# Nanobody variants against a Toxicofera pyrin domain-containing protein

The target is a pyrin domain-containing protein from Toxicofera, and the binder is a nanobody. Residues are numbered sequentially along each chain as shown.

Target: MIVNVRCTIENVLEDLTEDELRKFKANLRDYQVKPGYNNIPRGQLQKADALDLSDLLISFYNEDYAVEVAAAVLMASNCHPQAQRLLRAV

Starting nanobody: QVQLQESGGGLVQPGGSLRLSCAASGRVDSGAIASWFRQAPGKEREFVATAFLDTGTTFYADSVQGRFTVSRDNAKNTVYLQMNSLKPEDTAVYYCAIRNFIGRGYSEPYWGQGTQVTVSS

A model of the two together, with the target as the first chain:
């Protein structure tokens, strides 16, 4: 069975409160991505909901790196249960 | 197919150390995720650590952060869990799991059979 990464990321991000989501977006904007990738511009993040974020993460980072980025940003945003859930689910 | 065999468990005193090994036979892709879980009697399986094998990025459960380290030997197709400053609450069967990246997602996890770690004075 193949785990759909985009849907998994979306479901985890839907569990965040408004304050947690705001912090997630700020940390995602500033996250130091590996060579070959670019940060998502602030303008695209500002009004993004969980679905939008899951699409942006996949679009910018592809399915494999997007999982790592999402987990790291969740951890930096003090959303440890959600990061662990993501790492378990993928 | 990937088959996993954990080893290195045992009985150790509080404050001691153990190094668990997870030897894989078969193909483990560079984009794979390796994880460690543990399960104590009567409890649900608990996340311990994850490593993204391509980047080397690691994540740890809060209860083990700073005490446990995941590492990899690509030449031996083996993932390790170095466990330091062990506590009685670390007593559990430890399982490794590997997921290969298969395009648009990850495979189902390949699981080992587990290795018992007992921390007791």

All structures here, and all verdicts on whether a mutation strengthens, weakens or preserves binding, are computed rather than measured.

## Trial 1: G31K

The starting nanobody is the first baseline. G31K changes a residue in its CDR1. Gly31 has no side chain beyond a hydrogen and makes no steady contact with the target.

With lysine here, the modelled interaction gets stronger, and G31K joins the baseline. Lys31 packs against the target's Asp64 and forms a salt bridge with it. The likely reason is charge: a positive side chain now sits beside an acidic target residue where there was nothing before.

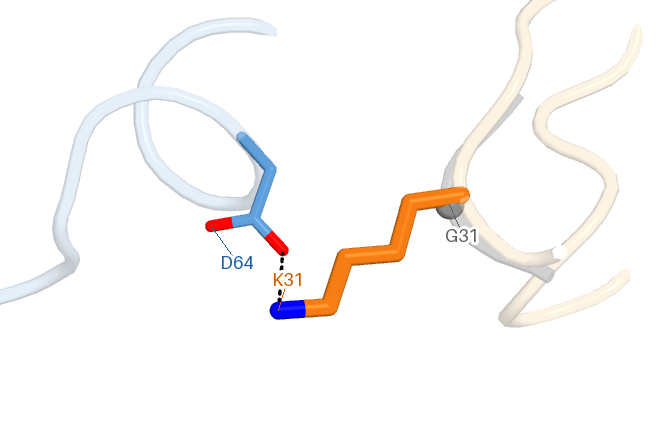
G31K beside target residue Asp64, with the old side chain in gray, the new one in orange and the target in blue. Only one of the repeated predictions is pictured each time, with dashes for its possible hydrogen bonds; the text follows the consensus of the predictions, so the two can differ.

## Trial 2: E108D

Glu108 lies in the binder's CDR3, where it packs against the target's Met1. E108D shortens the side chain by one carbon and keeps its negative charge.

Predicted affinity stays about level, so the baseline is unchanged. Asp108 still packs on Met1, and both its backbone and its side chain now hydrogen-bond to the backbone of that residue. The added hydrogen bonds bring no visible gain. Since the charge is the same, a near-neutral result is perhaps unsurprising.

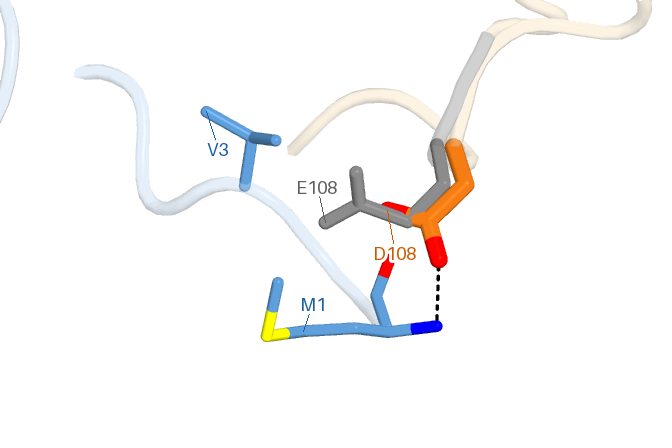
E108D near target residues Met1 and Val3.

## Trial 3: K31Y and F59Y

Two binder residues change together. K31Y replaces the CDR1 lysine that packs on and salt-bridges the target's Asp64. F59Y adds a hydroxyl to a CDR2 phenylalanine that packs on the target's Ala71, Ala72, Met75 and Leu87.

The pair is computed to be strongly unfavorable, and the baseline stays. The model gives no trustworthy placement for the variant, so its new contacts cannot be read. Tyr31 has no charge to offer Asp64, and Tyr59 brings a polar group to a largely apolar patch. Either could plausibly contribute, but this trial cannot separate them.

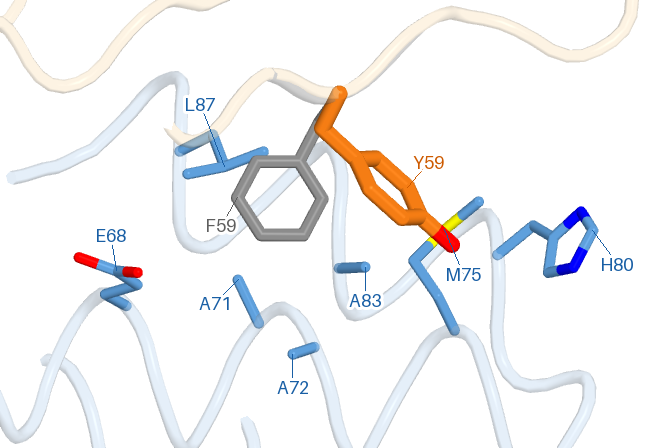
F59Y, laid onto the earlier design's pose, near target residues Ala71, Ala72, Met75 and Leu87.

## Trial 4: D54L

Asp54 sits in the binder's CDR2. In the current baseline it lies close to the target's Asp64, which carries the same negative charge. D54L swaps it for an apolar side chain.

The modelled interaction neither gains nor loses noticeably, and the baseline stays as it is. Leu54 makes only slight contact with the target's Lys34 and Asp64. Removing the negative charge should ease the repulsion from Asp64, but leucine has little to offer two charged neighbors in return, which may be why the result is flat.

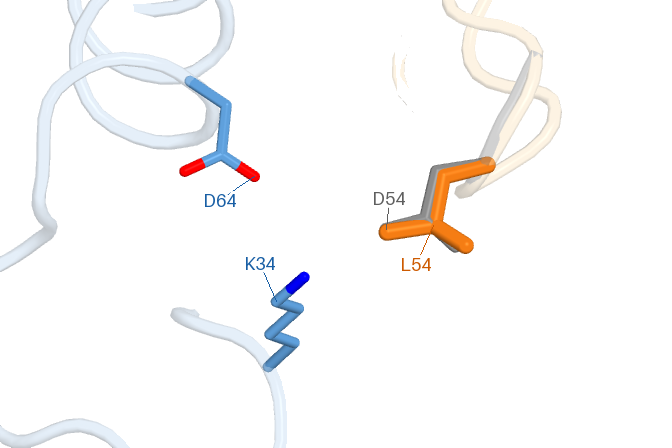
D54L near target residues Lys34 and Asp64.

## Trial 5: R99V

Arg99 is a CDR3 residue of the binder. Its side chain hydrogen-bonds to the backbone of the target's Arg88 and Val90, and it also packs on Val90. R99V puts a short, apolar side chain in its place.

Predicted affinity decreases sharply, and the mutation is dropped. No dependable pose emerges for the variant, so nothing firm can be said about what Val99 touches. The probable cause is the loss of polarity: valine's side chain cannot form the hydrogen bonds that arginine makes here.

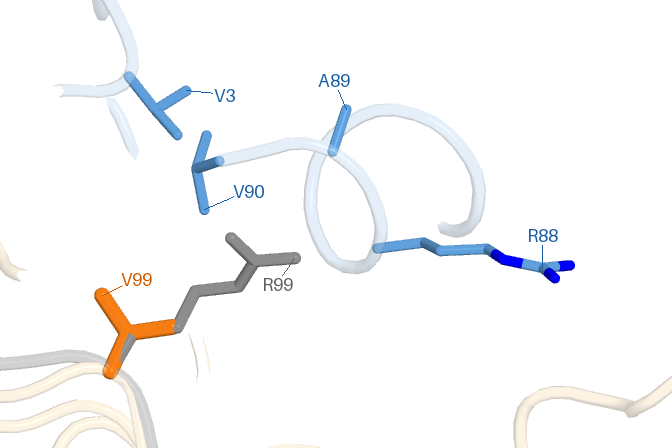
R99V, laid onto the earlier design's pose, near target residues Arg88 and Val90.

## Trial 6: A32S and D54N

A32S adds a hydroxyl in the binder's CDR1, at a position with no steady target contact. D54N, in CDR2, keeps roughly the shape of Asp54 but removes the negative charge that sits near the target's Asp64.

Together they leave predicted affinity about where it was, and neither is carried forward. Ser32 still has no steady contact, and Asn54 only grazes the target's Lys34 and Asp64. Elsewhere, the binder's Lys31 loses its salt bridge with Asp64. That loss may offset any relief from removing the like charge, though the pair was not split.

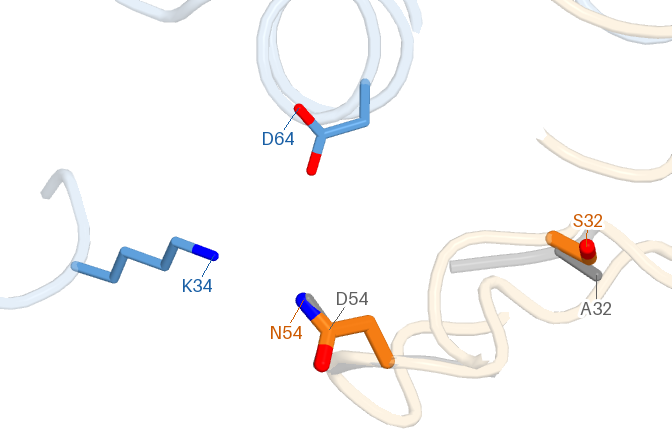
D54N and A32S near target residues Lys34 and Asp64.

## Trial 7: R99P

This trial returns to the binder's Arg99 in CDR3, with its side-chain hydrogen bonds to the backbone of the target's Arg88 and Val90 and its packing on Val90. R99P installs a compact, rigid, apolar residue.

The change is computed to be highly unfavorable, and the baseline keeps its arginine. Again the variant has no pose firm enough to read contacts from. Like valine, proline has no side-chain group that can hydrogen-bond, which is the simplest explanation for the drop.

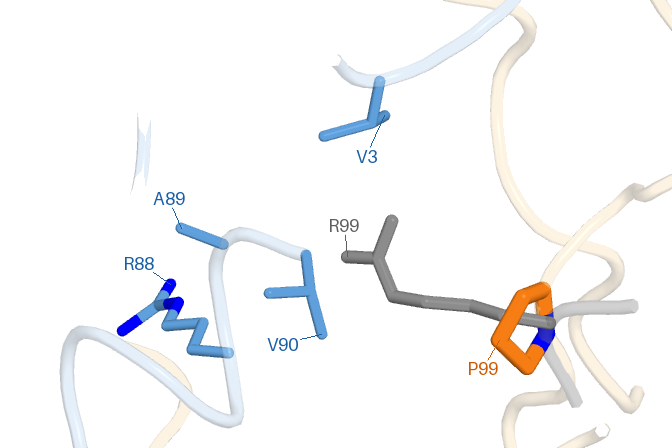
R99P, laid onto the earlier design's pose, near target residues Arg88 and Val90.

## Trial 8: D54K and F101L

D54K reverses the charge of the CDR2 residue that sits near the target's Asp64. F101L replaces an aromatic CDR3 side chain, which packs on the target's Glu63 and Asp64, with a smaller apolar one.

The modelled interaction gets stronger, and both mutations enter the baseline. Leu101 still packs on Glu63 but no longer on Asp64. Lys54 lies close to the target's Lys34, a like charge, and the binder's Lys31 loses its salt bridge with Asp64. On the other side of the ledger, Arg104 and Glu108 of the binder gain backbone-to-backbone hydrogen bonds with the target's Val5 and Met1. Those bonds may account for the gain, but the credit cannot be divided between the two mutations.

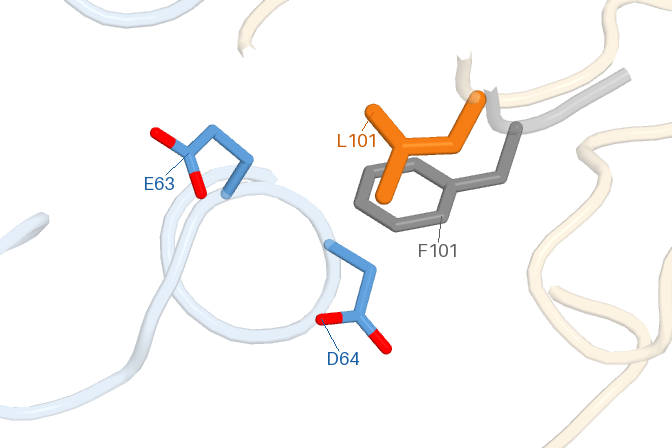
F101L near target residues Glu63 and Asp64.

## Trial 9: I102V and S107H

Both changes fall in the binder's CDR3. Ile102 packs on the target's Ile2, and I102V trims it by one carbon. Ser107 only brushes the target's Met1 and Ile2, and S107H gives it a much larger, aromatic side chain.

Predicted affinity increases, and the pair joins the baseline. Val102 keeps its packing on Ile2, and His107 now packs there too. The binder's Arg99 also gains a side-chain hydrogen bond to the backbone of the target's Leu87. The broader histidine ring covering Ile2 is a reasonable explanation, but the two mutations were only tried together.

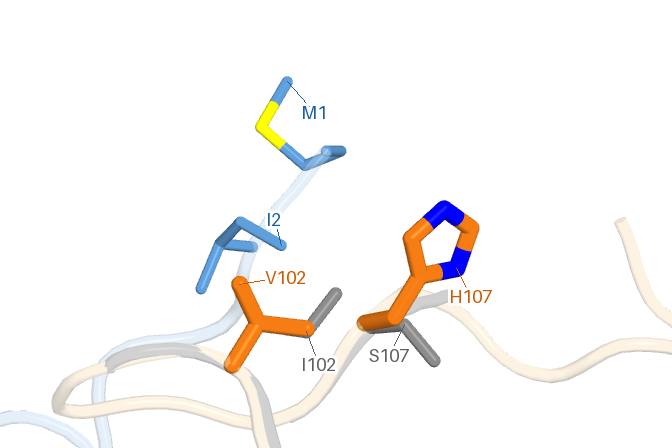
S107H and I102V near target residues Met1 and Ile2.

## Trial 10: K31N

In the current baseline, the binder's Lys31 in CDR1 packs on the target's Asp64 without a salt bridge. K31N makes the side chain shorter and neutral.

The modelled interaction holds steady, and the baseline retains lysine. Asn31 still packs on Asp64, while the binder's Lys54 now forms a salt bridge with that same residue. It seems likely that Lys54 supplies the positive charge that position 31 gives up.

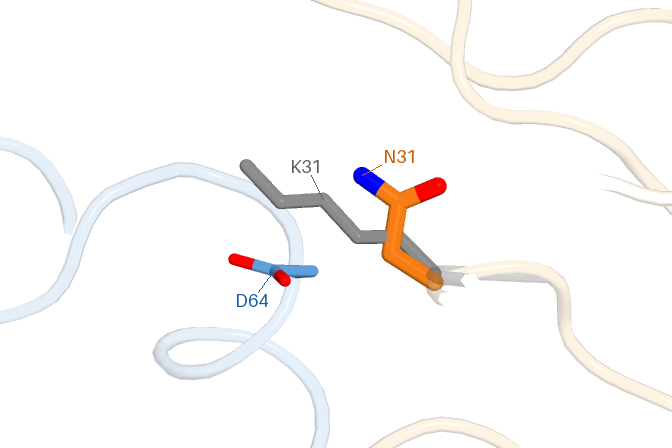
K31N beside target residue Asp64.

## Trial 11: F59Y and E108D

F59Y returns, this time alongside E108D. The binder's Phe59 packs on the target's Ala71, Ala72, Met75 and Leu87. Glu108 packs on Met1 and hydrogen-bonds to it, backbone to backbone.

Predicted affinity falls steeply, and neither mutation is kept. Tyr59 hydrogen-bonds through its side chain to the backbone of the target's Glu68 and Ala72, but it no longer packs on Met75. Asp108 keeps the contacts of Glu108 and adds a side-chain hydrogen bond to the backbone of Met1, while the binder's Phe47 newly packs on the target's Arg88. Lost apolar packing at position 59 could be responsible, though the pairing leaves this open.

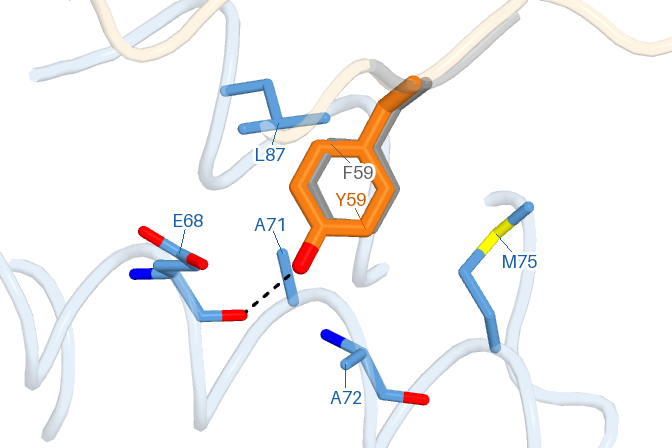
F59Y near target residues Glu68, Ala71, Ala72, Met75 and Leu87.

## Trial 12: F52L and F59Q

Two CDR2 phenylalanines change at once. The binder's Phe52 packs on the target's Val67, Glu68 and Leu87, and F52L keeps it apolar but removes the ring. Phe59 packs on Ala71, Ala72, Met75 and Leu87, and F59Q makes it polar.

The combination is computed to be very unfavorable, and the baseline stands. The variant's position is too uncertain for its contacts to be described. Placing a polar amide against an apolar patch is a likely cost, but the share owed to each mutation is unknown.

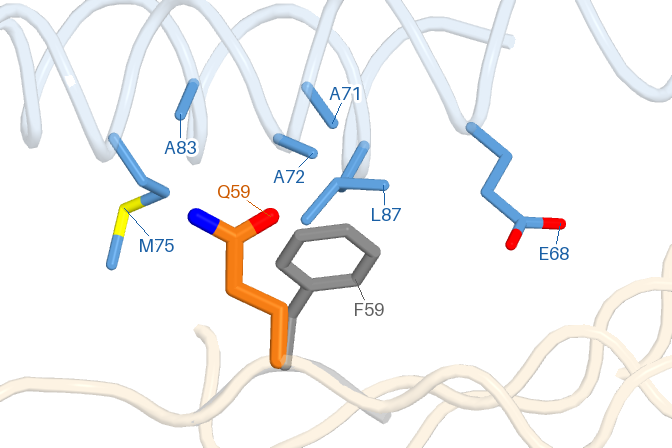
F59Q, laid onto the earlier design's pose, near target residues Ala71, Ala72, Met75 and Leu87.

## Trial 13: F52I and G105D

F52I again removes the aromatic ring from the binder's CDR2 residue that packs on the target's Val67, Glu68 and Leu87. G105D adds a negative side chain in CDR3, where Gly105 lies only lightly against the target's Ile2, Val3, Asn4 and Val5.

The modelled interaction becomes much weaker, and both mutations are discarded. No reliable pose is available for the variant. Losing the flat ring at 52 and placing a charge among mostly apolar residues at 105 are both plausible causes, and the trial does not tell them apart.

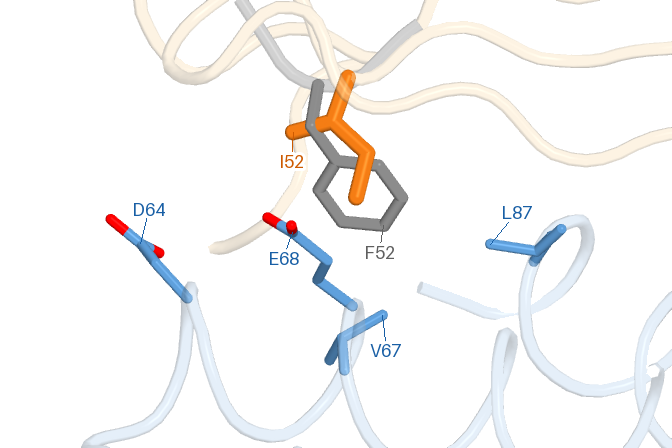
F52I near target residues Asp64, Val67, Glu68 and Leu87.

## Trial 14: F59Y

Here F59Y is tested alone. The binder's Phe59, in CDR2, packs on the target's Ala71, Ala72, Met75 and Leu87, and the mutation adds a single hydroxyl.

Predicted affinity decreases by a large margin, so phenylalanine stays in the baseline. Tyr59 nevertheless keeps all of that packing and gains a side-chain hydrogen bond to the backbone of the target's Glu68. The contacts therefore do not explain the loss. One possibility is that burying a polar hydroxyl against this apolar patch costs more than the hydrogen bond returns.

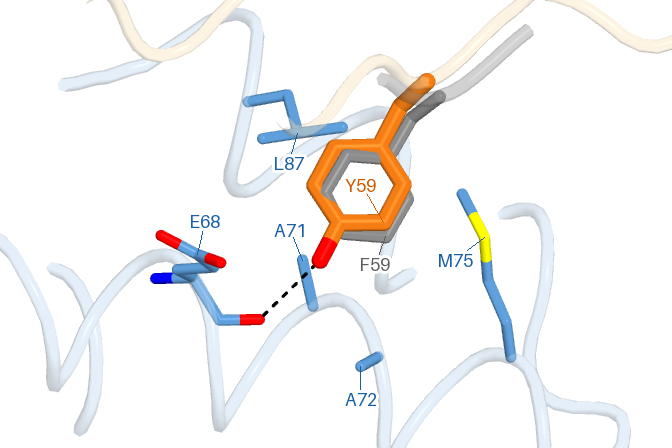
F59Y alone, near target residues Glu68, Ala71, Ala72, Met75 and Leu87.

## Trial 15: F59W

The same CDR2 position now receives a larger aromatic side chain. The binder's Phe59 has the packing described above, on the target's Ala71, Ala72, Met75 and Leu87.

F59W is computed to be strongly unfavorable, and the baseline does not move. Trp59 packs on the same four target residues, and the binder's Lys31 even regains its salt bridge with Asp64. Once more the contact picture gives no warning of the result. Tryptophan's greater bulk may simply suit this site poorly.

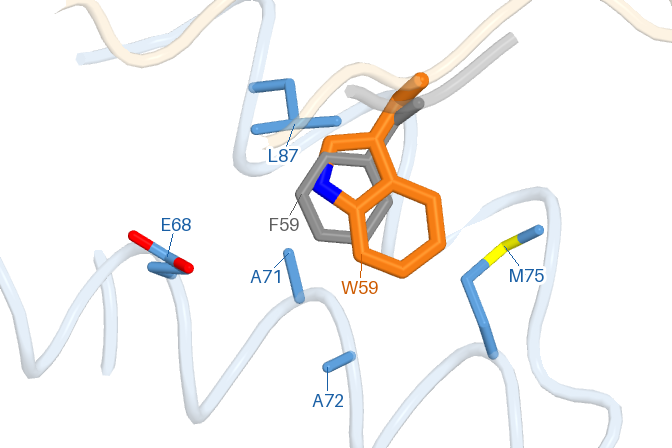
F59W near target residues Glu68, Ala71, Ala72, Met75 and Leu87.

## Trial 16: R99E and Y106L

Two CDR3 residues of the binder change. Arg99 hydrogen-bonds through its side chain to the backbone of the target's Leu87 and Val90 and packs on Val90, and R99E reverses its charge. Tyr106 packs on Val5 and Val90 and shares a backbone-to-backbone hydrogen bond with Val3, and Y106L removes its aromatic ring.

The modelled interaction weakens greatly, and the baseline is kept. The variant has no well-defined pose to interpret. Losing arginine's positive, hydrogen-bonding side chain probably hurts, as the earlier replacements at 99 also did badly. What Y106L contributes is unresolved.

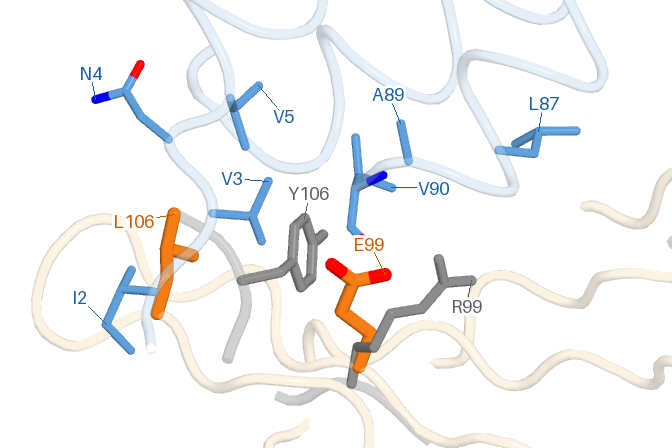
Y106L and R99E, laid onto the earlier design's pose, near target residues Val3, Val5, Leu87 and Val90.

## Trial 17: G105Y

Gly105, in the binder's CDR3, lies lightly against the target's Ile2, Val3, Asn4 and Val5. G105Y fills that space with a large aromatic side chain.

Predicted affinity is essentially unchanged, and glycine remains. Tyr105 packs on Ile2, Val3 and Asn4, and the binder's Lys54 gains a salt bridge with Asp64. In exchange, Val102 stops packing on Ile2, Glu108 loses its backbone hydrogen bond with Met1, and Arg99 trades its hydrogen bond at Leu87 for one at Met1. The new contacts appear to be paid for by the old ones.

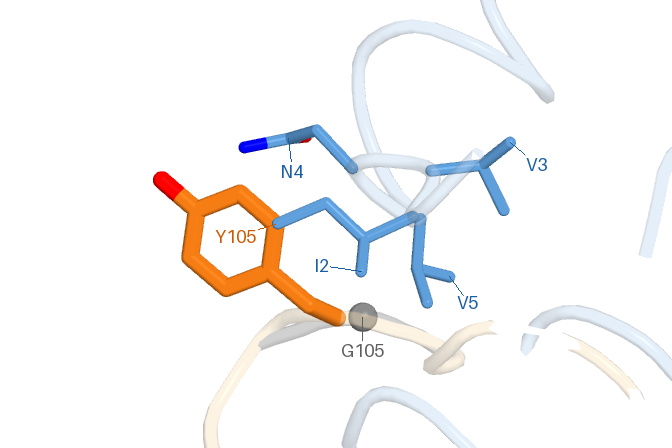
G105Y near target residues Ile2, Val3, Asn4 and Val5.

## Trial 18: R104Y and Y106R

Both mutations are in the binder's CDR3. Arg104 packs on the target's Glu63 and forms a backbone-to-backbone hydrogen bond with Val5. Tyr106 packs on Val5 and Val90 and pairs with Val3 in the same backbone fashion. The mutations put tyrosine at 104 and arginine at 106.

The double change is computed to be far less favorable, and it is not adopted. Tyr104 has no steady target contact, and Arg106 makes only faint ones with Met1, Ile2 and Val3. Leu101 picks up packing on Asp64 and Val90, but Val102 and Glu108 lose their contacts with Ile2 and the Met1 backbone. The positive charge beside Glu63 and the aromatic packing on Val5 and Val90 both disappear, a likely but undivided cause.

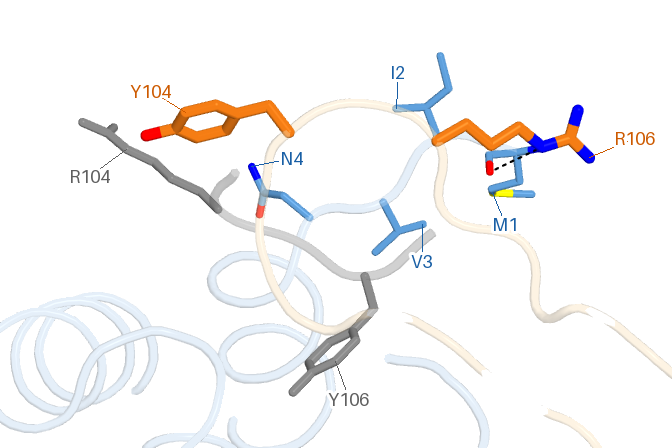
Y106R and R104Y, with the old binder laid onto the new pose, near target residues Met1, Ile2, Val3 and Asn4.

## Trial 19: E108D

E108D is tried alone on the current baseline. The binder's Glu108, in CDR3, packs on the target's Met1 and hydrogen-bonds to it, backbone to backbone.

The modelled interaction comes out about as strong as before, and glutamate stays. Asp108 preserves both contacts and adds a side-chain hydrogen bond to the Met1 backbone, while the binder's Phe47 also packs on Arg88. Both acids carry the same charge, so the site probably treats them much alike.

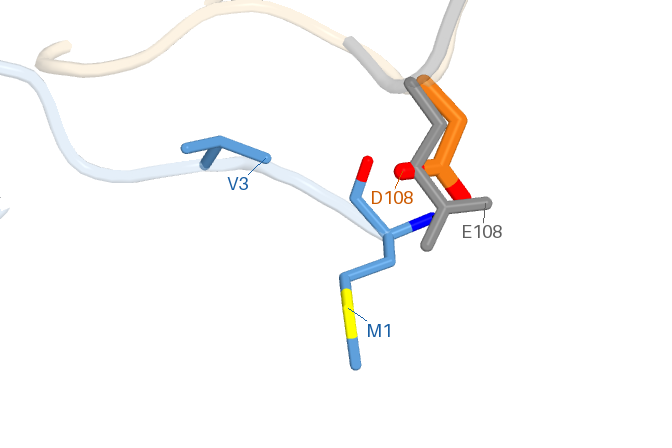
E108D near target residues Met1 and Val3.

## The final design

The overall best is the baseline set in trial 9. It carries G31K, D54K, F101L, I102V and S107H, and its predicted affinity is far higher than that of the starting nanobody.

Final nanobody: QVQLQESGGGLVQPGGSLRLSCAASGRVDSKAIASWFRQAPGKEREFVATAFLKTGTTFYADSVQGRFTVSRDNAKNTVYLQMNSLKPEDTAVYYCAIRNLVGRGYHEPYWGQGTQVTVSS

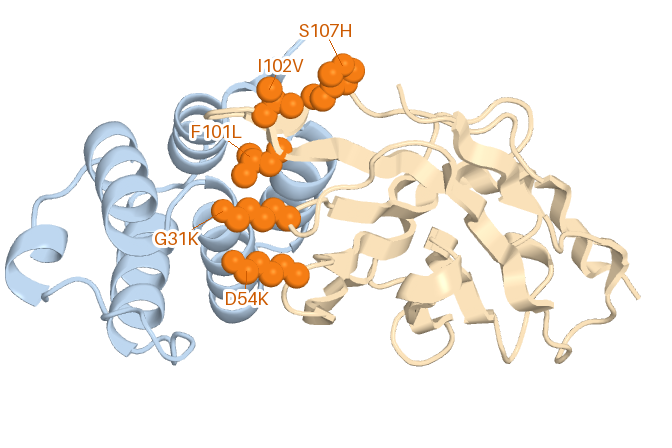
The whole final complex, with the target in pale blue, the binder in pale orange and the side chains that differ from the start as orange spheres.

## What this target wants from a binder

The predictions favor an aromatic, wholly apolar side chain of phenylalanine's size at binder position 59, against the target's Ala71, Ala72, Met75 and Leu87. Tyrosine and tryptophan each fail there alone, even with the packing kept, so a good-looking contact list is no guarantee. Glutamine also fares badly, though only alongside F52L.

Position 99 calls for arginine, whose side chain reaches the target's backbone around Leu87 to Val90. Valine and proline are each predicted to be much worse, and glutamate does no better in a pair.

Phe52, Arg104 and Tyr106 are best kept, with less certainty, because their replacements were tested only in pairs. Phe52 packs on Val67, Glu68 and Leu87, Arg104 sits beside the acidic Glu63, and Tyr106 covers Val5 and Val90.

Near the target's Asp64, positive charge looks useful. Lysine at 31 helps on its own, and asparagine is tolerated there once Lys54 is present. Position 54 itself is forgiving: leucine is neutral, as is asparagine paired with A32S, and lysine belongs to an improving pair.

Around the target's first residues, valine at 102 and histidine at 107 are favored as a pair. Position 108 accepts glutamate or aspartate equally, and 105 accepts glycine or tyrosine, while aspartate at 105 is suspect but unproven. The main things to avoid are polar or oversized replacements at 59 and any loss of arginine at 99.